The binder covers a surface of an SH3 domain-containing protein that runs from the edge of a set of strands, across neighboring loops and along a helical stretch. The binder itself is a 75-residue miniprotein with an N-terminal loop and three helices. All structures and binding effects described here are computed rather than measured, and they may be mistaken.

The target sequence, which may be one domain of the protein, is: MEHELKIALASYGRLTILNPLRGIIGHFVPRLIVEWSVEERTLRFRPSGTEGNKYYKGFIKLSPTACVHLIAPILRKAEYGKKMDNPDIVEVLGHTVTIKVKEQDGWYCAQF

The starting binder sequence is: MRKWHNDDEPPTKEEVRRFAIRVGTLVGLRSGKSAAERRAEVRSFVRDFLDDEREVQRIVDEQERAFEAARRARQ

This is the structural model for those sequences.
């Protein structure tokens, strides 16, 4: 079953929706609503027709505020060194990382 | 009870500056990219949010100085 929904997150907050999720929400969805929560360590998004806050043209550019608040624990862990046990955090700082997405209550959710 | 933030709020100039310096430096220290490539990436990010070319250039220059200082400290 094709259940593994994923996004790619690149340096400076470029977010790409990967297949099969890209096919599910459609190549022609022009806008998404994007929200984030520090407490939940989660970025979530959903299609919104023409009224979303992010225009999708093959990627979404996250705001610097979202990047700081979602990535801040990752950056803080990387700075602490030996207490970090998640090597994916370091790879996000200089590379593209794939993050699993779950569908919850009408949202597509990526937890960091 | 509200735990979610909509990502449509524009950042302040200071938020853009702080992000460019901190993240640009961390990314730069881990990348094998040239100075020109690193500078172009930081500039592209800052230009996404700021229209004032003088401020853009000032932030890019500030980030480059922060990167060089961080690089020397790690030698």
């Amino acid at each position: 079953m094709e259940h593994e929904l994923k996004i790619a997150l690149a340096s400076y907050g470029r977010l790409t929706i990967l297949n099969p999720l890209r096919g599910i929400i459609g190549h022609f969805v022009p806008r998404l609503i994007v929200e984030w929560s520090v407490e939940e360590r989660t970025l979530r998004f959903r299609p919104s027709g023409t009224e979303g806050n992010k225009y999708y043209k093959g990627f979404i550019k996250l705001s610097p505020t979202a990047c700081v608040h979602l990535i801040a624990p990752i950056l803080r862990k990387a700075e602490y060194g030996k207490k970090m046990d998640n090597p994916d955090i370091v790879e996000v700082l200089g590379h593209t990382v794939t993050i699993k997405v779950k569908e919850q209550d009408g949202w597509y959710c990526a937890q960091f | 009870m509200r735990k979610w933030h909509n990502d449509d709020e524009p950042p302040t100039k200071e938020e853009v500056r702080r992000f460019a310096i901190r993240v640009g430096t961390l990314v730069g220290l881990r990348s094998g990219k040239s100075a020109a490539e690193r500078r172009a990436e930081v500039r592209s990010f800052v230009r996404d949010f700021l229209d004032d070319e003088r401020e853009v250039q000032r932030i890019v220059d500030e980030q480059e100085r922060a990167f060089e200082a961080a690089r020397r400290a790690r030698q």

Substitutions are always in the binder. Each design is made from, and compared with, the working design, meaning the best one so far. Because substitutions come in pairs, an outcome belongs to the pair.

The first design combines p.Arg2Ile and p.Phe49Trp. Arg2, in the N-terminal loop, has no steady target contact, while Phe49 in helix 2 rests on target Pro64. The predicted annotation for this pair is affinity-enhancing, and it becomes the working design. Ile2 meets target Glu40, and Trp49 spreads over target Leu62, Ser63 and Pro64. The added coverage plausibly outweighs the loss of some contacts from binder Asp7 to target Val34 and Trp36.

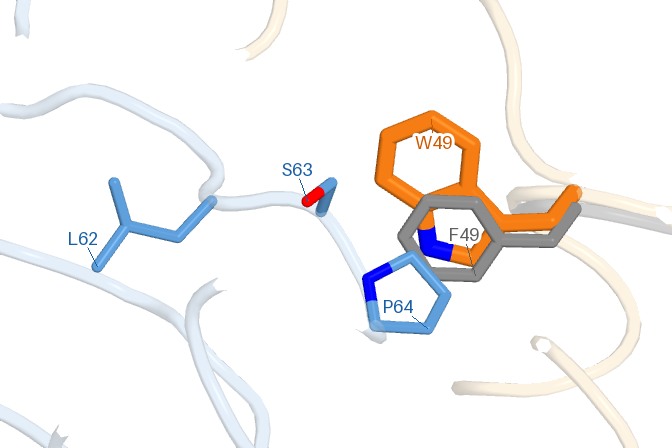
The site of p.Phe49Trp with target Leu62, Ser63 and Pro64; in the close-ups, old side chains are gray, new ones orange and target residues blue. Here and below, any dashes link polar atoms that lie close in one sampled model; the text goes by what most predictions agree on, which may be fewer bonds.

The next design carries p.His5Phe and the reversion p.Trp49Phe. His5, in the loop, pairs backbone to backbone with target Trp36 and touches target His69, and Trp49 covers target Leu62 to Pro64. In the model, this variant probably binds less strongly, so it is set aside. It has no reliable placement on the target. Since the starting binder docks with Phe49, suspicion falls partly on position 5, although that change is not isolated.

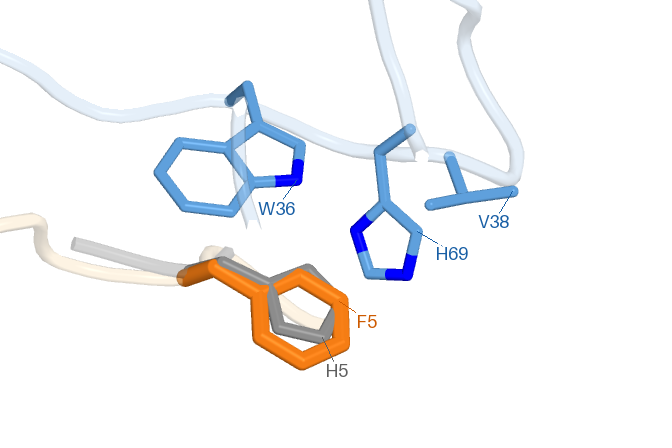
The site of p.His5Phe with target Trp36, Val38 and His69.

Now consider p.Gly24Tyr with p.Lys33Asn. Gly24 in helix 1 grazes target Tyr12, and Lys33, in a loop, has no lasting partner. When introduced into this binder, the pair is predicted to impair binding, and it is dropped. The complex cannot be modelled with confidence. A large ring may simply not fit where glycine approaches the target.

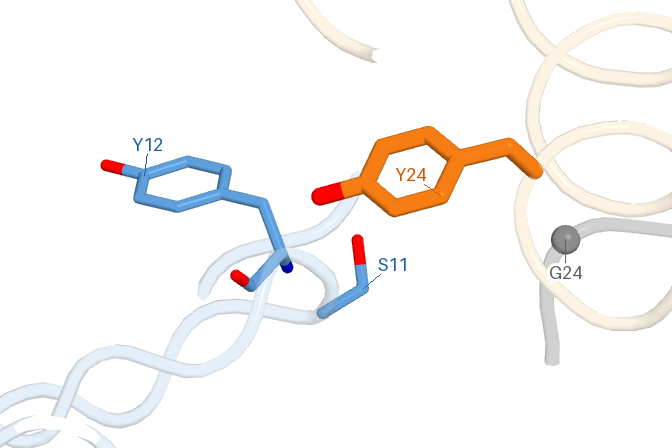
The site of p.Gly24Tyr with target Ser11 and Tyr12.

Another design joins p.Asp7Ala to p.Arg22Ser. Asp7, in the loop, lies against target Trp36 and hydrogen-bonds to target Asn53 and Ser63. Arg22 in helix 1 sits near the like charge of target Arg76. The predicted result is poorer binding, and neither substitution is kept. No dependable docking emerges. Alanine cannot make side-chain hydrogen bonds, a loss that may exceed any relief from repulsion.

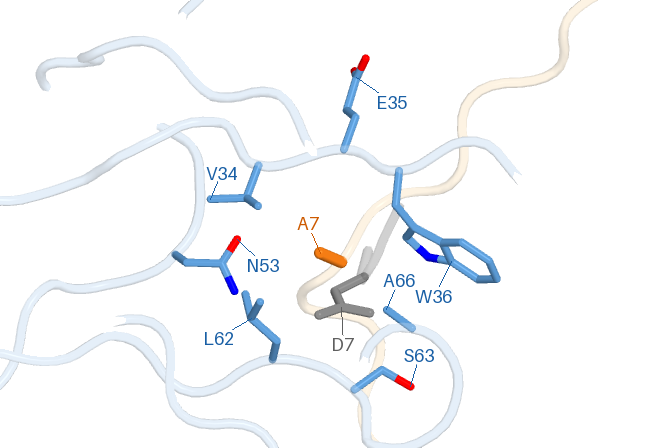
The site of p.Asp7Ala with target Val34, Trp36, Asn53, Ser63 and their neighbors.

The pair p.Val27Met and p.Arg74Trp alters helices 1 and 3. Val27 brushes target Ser11 and Tyr12, while Arg74 has no steady partner. Under these substitutions the modelled interface probably becomes weaker, and the working design stands. Met27 lies against target Ser11, Tyr12 and His95, and Trp74 finds nothing to hold. These contacts do not explain the likely decline.

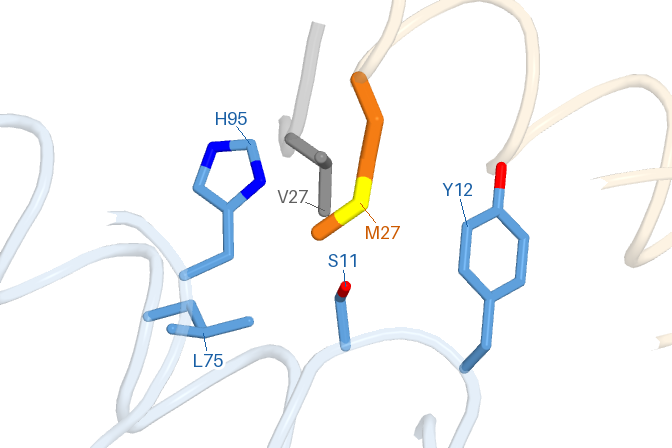
The site of p.Val27Met with target Ser11, Tyr12, Leu75 and His95.

Both p.His5Arg and p.Asp7Glu fall in the N-terminal loop, where His5 pairs with target Trp36 and Asp7 bonds to target Asn53 and Ser63. In essence, they push predicted binding downward, and they are discarded. The binder's position becomes uncertain. Glutamate preserves the charge at position 7, so the longer reach of either side chain may be what disturbs the fit.

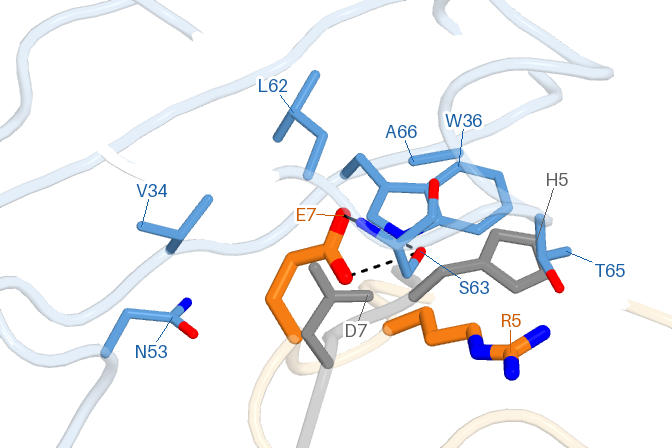
The sites of p.His5Arg and p.Asp7Glu with target Val34, Trp36, Asn53, Ser63 and their neighbors.

In helix 1, p.Phe19Ala accompanies p.Arg30Leu. Phe19 contacts target Tyr12, Pro64 and Cys67, and Arg30 hydrogen-bonds to the backbone of target Ala78. The predicted annotation is strongly affinity-enhancing, and this becomes the working design. Ala19 touches only target Pro64, whereas Leu30 nestles among target Leu75, Ala78, Glu79 and His95. Binder Val23 and Leu26 gain target Cys67 and Arg76, respectively, and Asp7 regains its hydrogen bond to target Trp36. Removing the ring may let the helix settle while leucine fills a partly nonpolar patch.

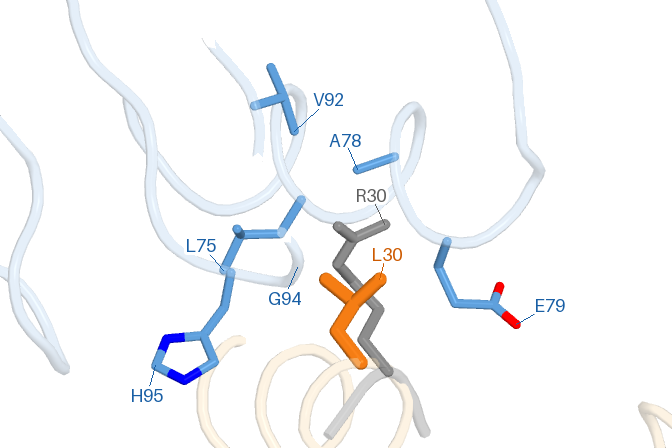
The site of p.Arg30Leu with target Leu75, Ala78, Glu79, Val92, Gly94 and His95.

Next come p.Glu15Ile and p.Phe45Met. Glu15 in helix 1 hydrogen-bonds to target Thr65, and Phe45 in helix 2 spans target Tyr12 and Pro64. The variant is expected to bind less strongly and is not retained. Ile15 touches target Pro64 and Thr65 but cannot make the hydrogen bond, and Met45 keeps only target Tyr12. Helix 1 picks up other contacts, which apparently fail to compensate, and the bond from binder Asp7 to target Trp36 disappears.

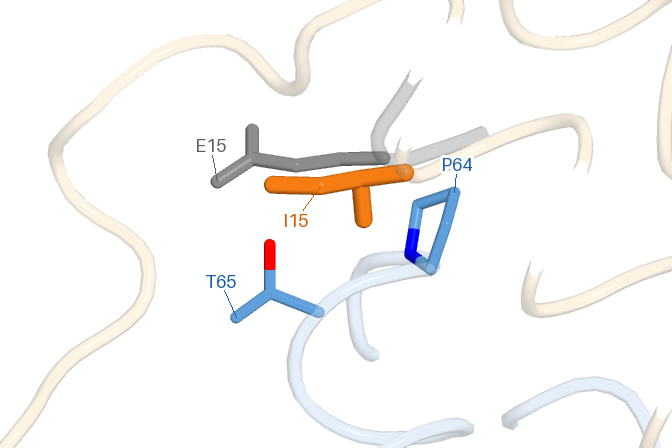
The site of p.Glu15Ile with target Pro64 and Thr65.

A further design pairs p.Leu29Met with p.Phe45Leu. Leu29 in helix 1 leans on target Glu79, and Phe45 again starts against target Tyr12 and Pro64. Introduced together, they are predicted to impair binding severely, leaving the working design unchanged. Met29 scarcely reaches its partner. Leu45 keeps both partners and adds target Cys67, yet binder Pro11 loses target Pro64, and binder Val23 loses target Tyr12. A flat aromatic ring may support the surrounding interface in a way that leucine cannot.

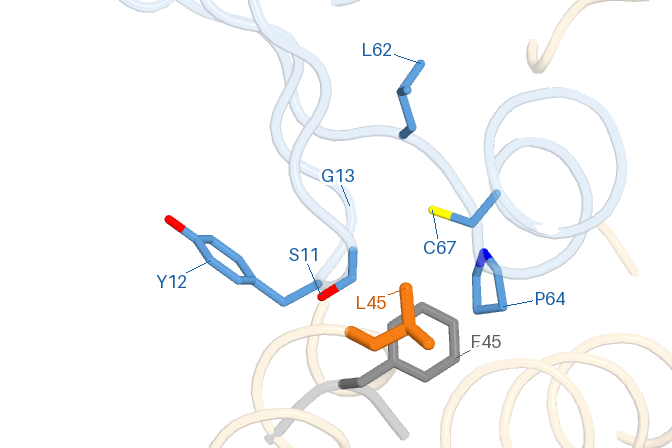
The site of p.Phe45Leu with target Tyr12, Pro64, Cys67 and their neighbors.

The substitutions p.Ile2Gln and p.Asp8Asn return to the loop, where Ile2 rests on target Glu40 and Asp8 only skims target Asn53. The predicted result is essentially unaffected binding, so the working design stays. Gln2 keeps the same partner, and Asn8 sits more closely against target Asn53. Both positions seem to tolerate a polar amide.

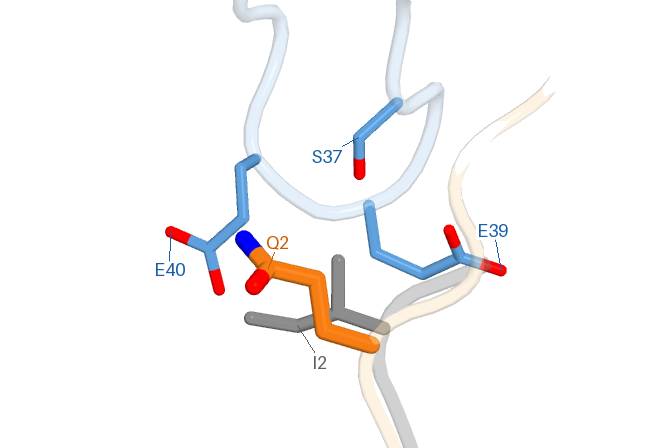
The site of p.Ile2Gln with target Ser37, Glu39 and Glu40.

Consider next p.Leu26Ile with p.Glu41Tyr. Leu26 in helix 1 lies across target Ala72, Leu75 and Arg76, and Glu41 in helix 2 touches target Tyr12. Under this pair the modelled interface becomes much weaker, and the design is dropped. Ile26 keeps the same partners, and Tyr41 adds a hydrogen bond to target Ser11. However, binder Leu30 loses target Ala78, and binder Asp7 loses its bond to target Trp36. Isoleucine's branching near the backbone, or tyrosine's bulk, may shift the binder.

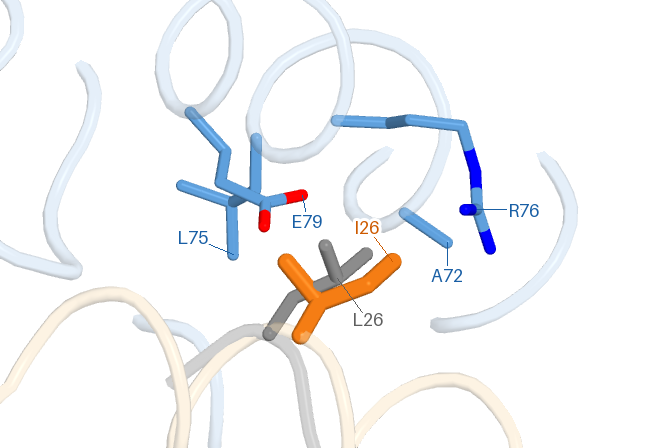
The site of p.Leu26Ile with target Ala72, Leu75, Arg76 and Glu79.

Another design carries p.Phe45Gly and p.Arg74Ala. Phe45 covers target Tyr12 and Pro64, and Arg74 now forms a salt bridge with target Glu79. Together the substitutions push predicted binding sharply downward, and neither is kept. Gly45 makes only glancing contact, Ala74 has no steady partner, and binder Pro11 and Leu26 lose target Pro64 and Leu75, respectively. Glycine probably leaves a cavity and may also loosen the helix.

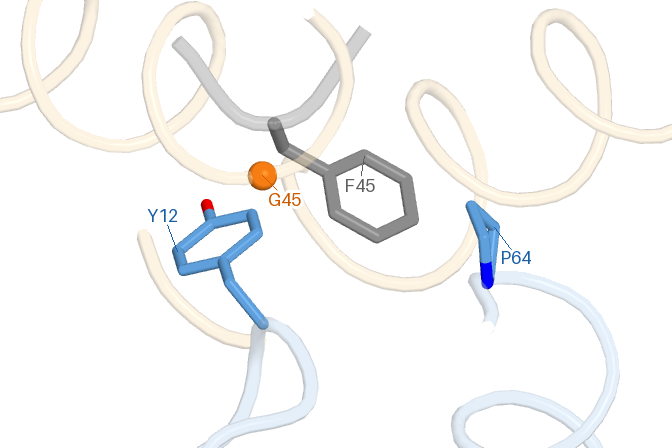
The site of p.Phe45Gly with target Tyr12 and Pro64.

The following design combines p.Ile2Thr and p.Asp48Glu. Ile2 touches target Glu40, and Asp48 in helix 2 forms a salt bridge with target Lys61. The predicted annotation is affinity-enhancing, and the pair enters the working design. Thr2 adds a hydrogen bond to target Glu40, and Glu48 preserves the salt bridge. Binder Val23 and Val27 gain target Val68 and Ala10, respectively, although Leu30 loses target Leu75 and Glu41 loses target Tyr12. The new hydroxyl may help, as may glutamate's greater preference for a helix.

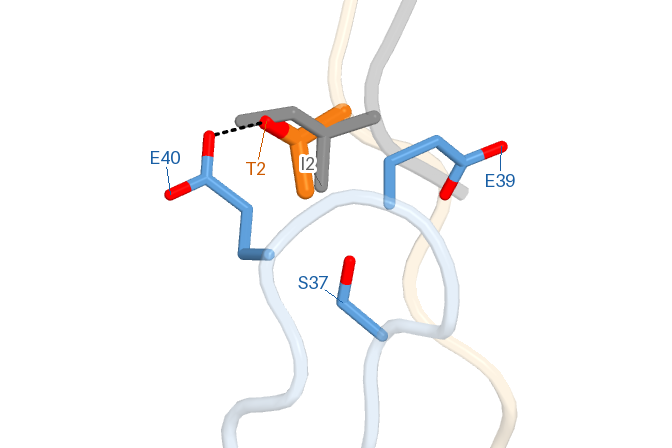
The site of p.Ile2Thr with target Ser37, Glu39 and Glu40.

Adjacent loop residues change in p.Trp4Glu and p.His5Ala. Trp4 lies across target Glu35, Trp36, Ser37, Thr42 and Arg44, while His5 pairs with target Trp36. This variant is predicted to bind far less strongly and is set aside. No trustworthy complex is obtained. Losing both rings probably strips the loop of its hold on the target strands.

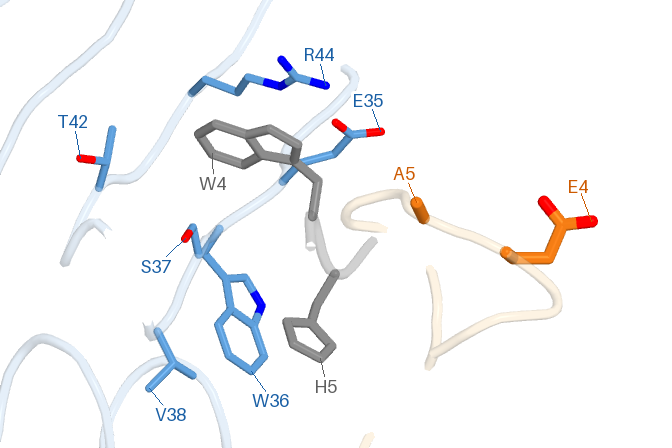
The sites of p.Trp4Glu and p.His5Ala, laid onto the working design's pose, with target Glu35 to Val38, Thr42 and Arg44.

Next, p.Asp7Asn joins p.Arg74Glu. Asp7 now bonds to target Val34, Trp36 and Ser63 and forms a salt bridge with target Lys54. Arg74 bridges to target Glu79 and touches target Tyr80. When introduced into this binder, the pair has little or no predicted effect on binding, and it is not adopted. Asn7 keeps the bonds to target Val34 and Ser63 and adds one to the backbone of target Lys61. Glu74 faces the like charge of target Glu79 but hydrogen-bonds to target Tyr80. Neither salt bridge therefore appears essential.

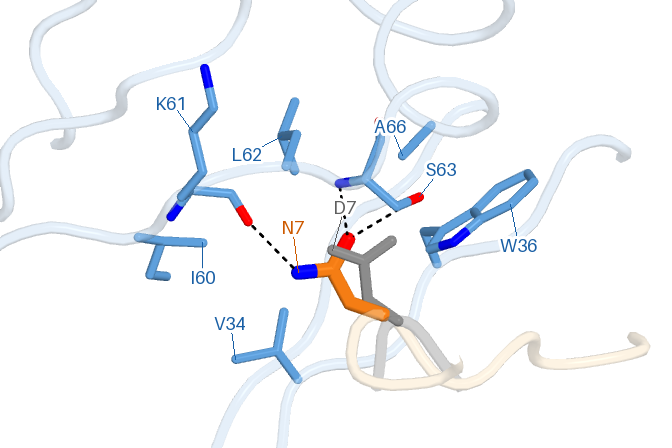
The site of p.Asp7Asn with target Val34, Trp36, Ile60 to Ser63 and Ala66.

The substitution p.Asp7Ala reappears, this time with p.Leu30Gln. Asp7 holds the polar network just described, and Leu30 sits among target Leu9, Ala78, Glu79 and His95. The predicted result is much poorer binding, and the working design stands. Ala7 retains only target Val34, including the backbone pairing, and Gln30 only target His95. Two separate anchors seem to be weakened at once.

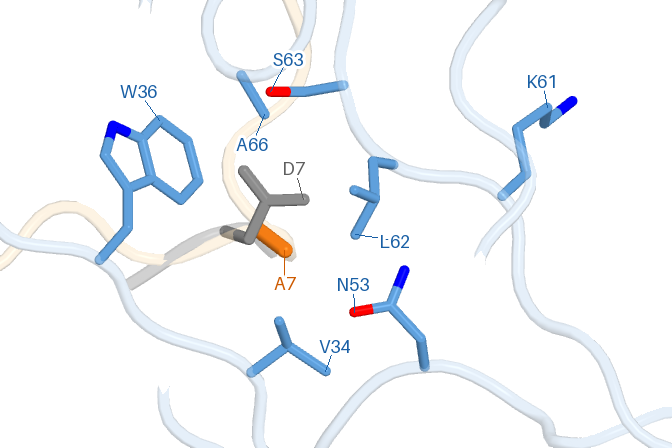
The site of p.Asp7Ala with target Val34, Trp36, Asn53, Lys61 to Ser63 and Ala66.

In another design, p.Trp4Glu is paired with p.Leu29Val. Trp4 covers the target strands around Trp36, and Leu29 touches target Glu79. Under these substitutions the interface is expected to become much weaker, and both are discarded. Again the binder cannot be placed reliably. This happens in both designs containing Glu4, which suggests that a small acid cannot replace the broad indole ring, particularly near target Glu35.

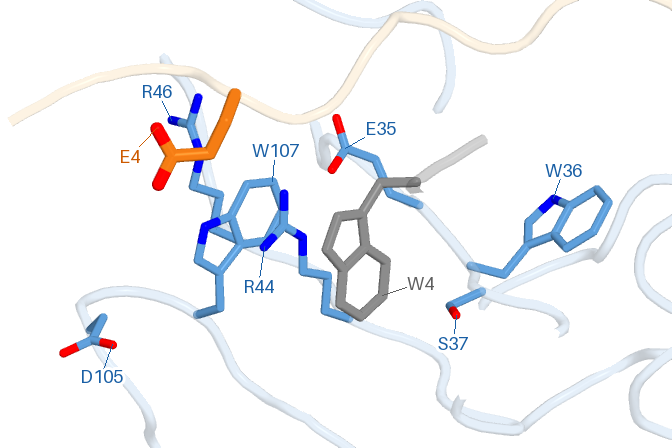
The site of p.Trp4Glu, laid onto the working design's pose, with target Glu35 to Ser37, Arg44, Arg46, Asp105 and Trp107.

The pair p.Leu26Glu and p.Leu30Arg places charges on helix 1. Leu26 contacts target Ala72, Leu75 and Arg76, and Leu30 contacts target Leu9, Ala78, Glu79 and His95. Overall, the pair pushes predicted binding downward and is not kept. Glu26 forms a salt bridge with target Arg76, and Arg30 with target Glu79, but their other partners are lost. Binder Val23 and Val27 also shed nonpolar contacts. Exposed ion pairs apparently do not repay the lost packing.

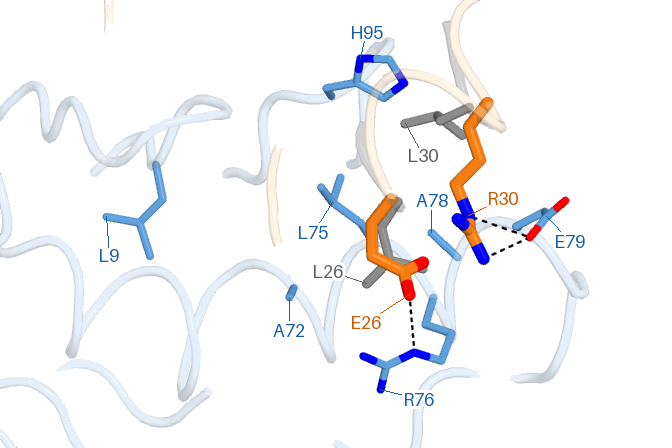
The sites of p.Leu26Glu and p.Leu30Arg with target Leu9, Ala72, Leu75, Arg76, Ala78, Glu79 and His95.

The best design overall is thus the working design, which differs from the start by p.Arg2Thr, p.Phe19Ala, p.Arg30Leu, p.Asp48Glu and p.Phe49Trp. Its interface is modelled with confidence, and it is predicted to bind far better than the starting binder.

Its sequence is: MTKWHNDDEPPTKEEVRRAAIRVGTLVGLLSGKSAAERRAEVRSFVREWLDDEREVQRIVDEQERAFEAARRARQ

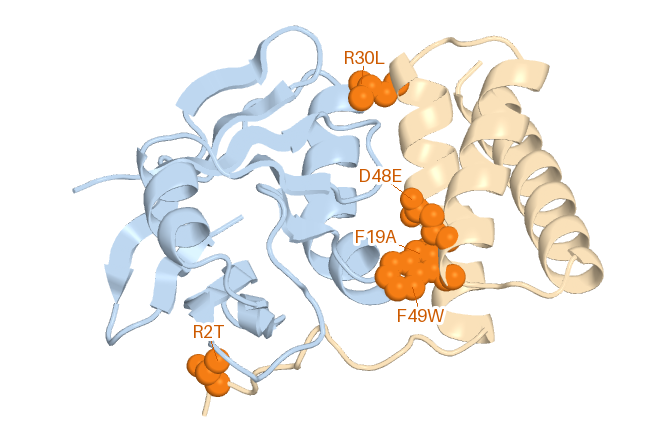
The final complex, with the target in pale blue, the binder in pale orange and the side chains that differ from the start as orange spheres.

Against this target, the predictions favor a binder that holds three areas. Along the target strands, they favor a broad aromatic side chain at binder position 4, histidine at 5 beside target Trp36, and a short hydrogen-bonding residue, aspartate or asparagine, at 7 beside target Ser63. Threonine at 2 suits target Glu40. Around target Tyr12 and Pro64, they favor binder Phe45 and Trp49 with a small residue at 19, flanked by Glu15 for target Thr65 and an acid at 48 for target Lys61. Along the target's helical stretch, they favor nonpolar packing from binder Val23, Leu26, Val27, Leu29 and Leu30.

With the caution that every substitution has a partner, the predictions argue against removing the rings at binder positions 4, 5 and 45, using alanine or glutamate at 7, adding bulk at 24 or 41, and trading the leucines at 26 and 30 for polar or charged residues, even where a salt bridge is available.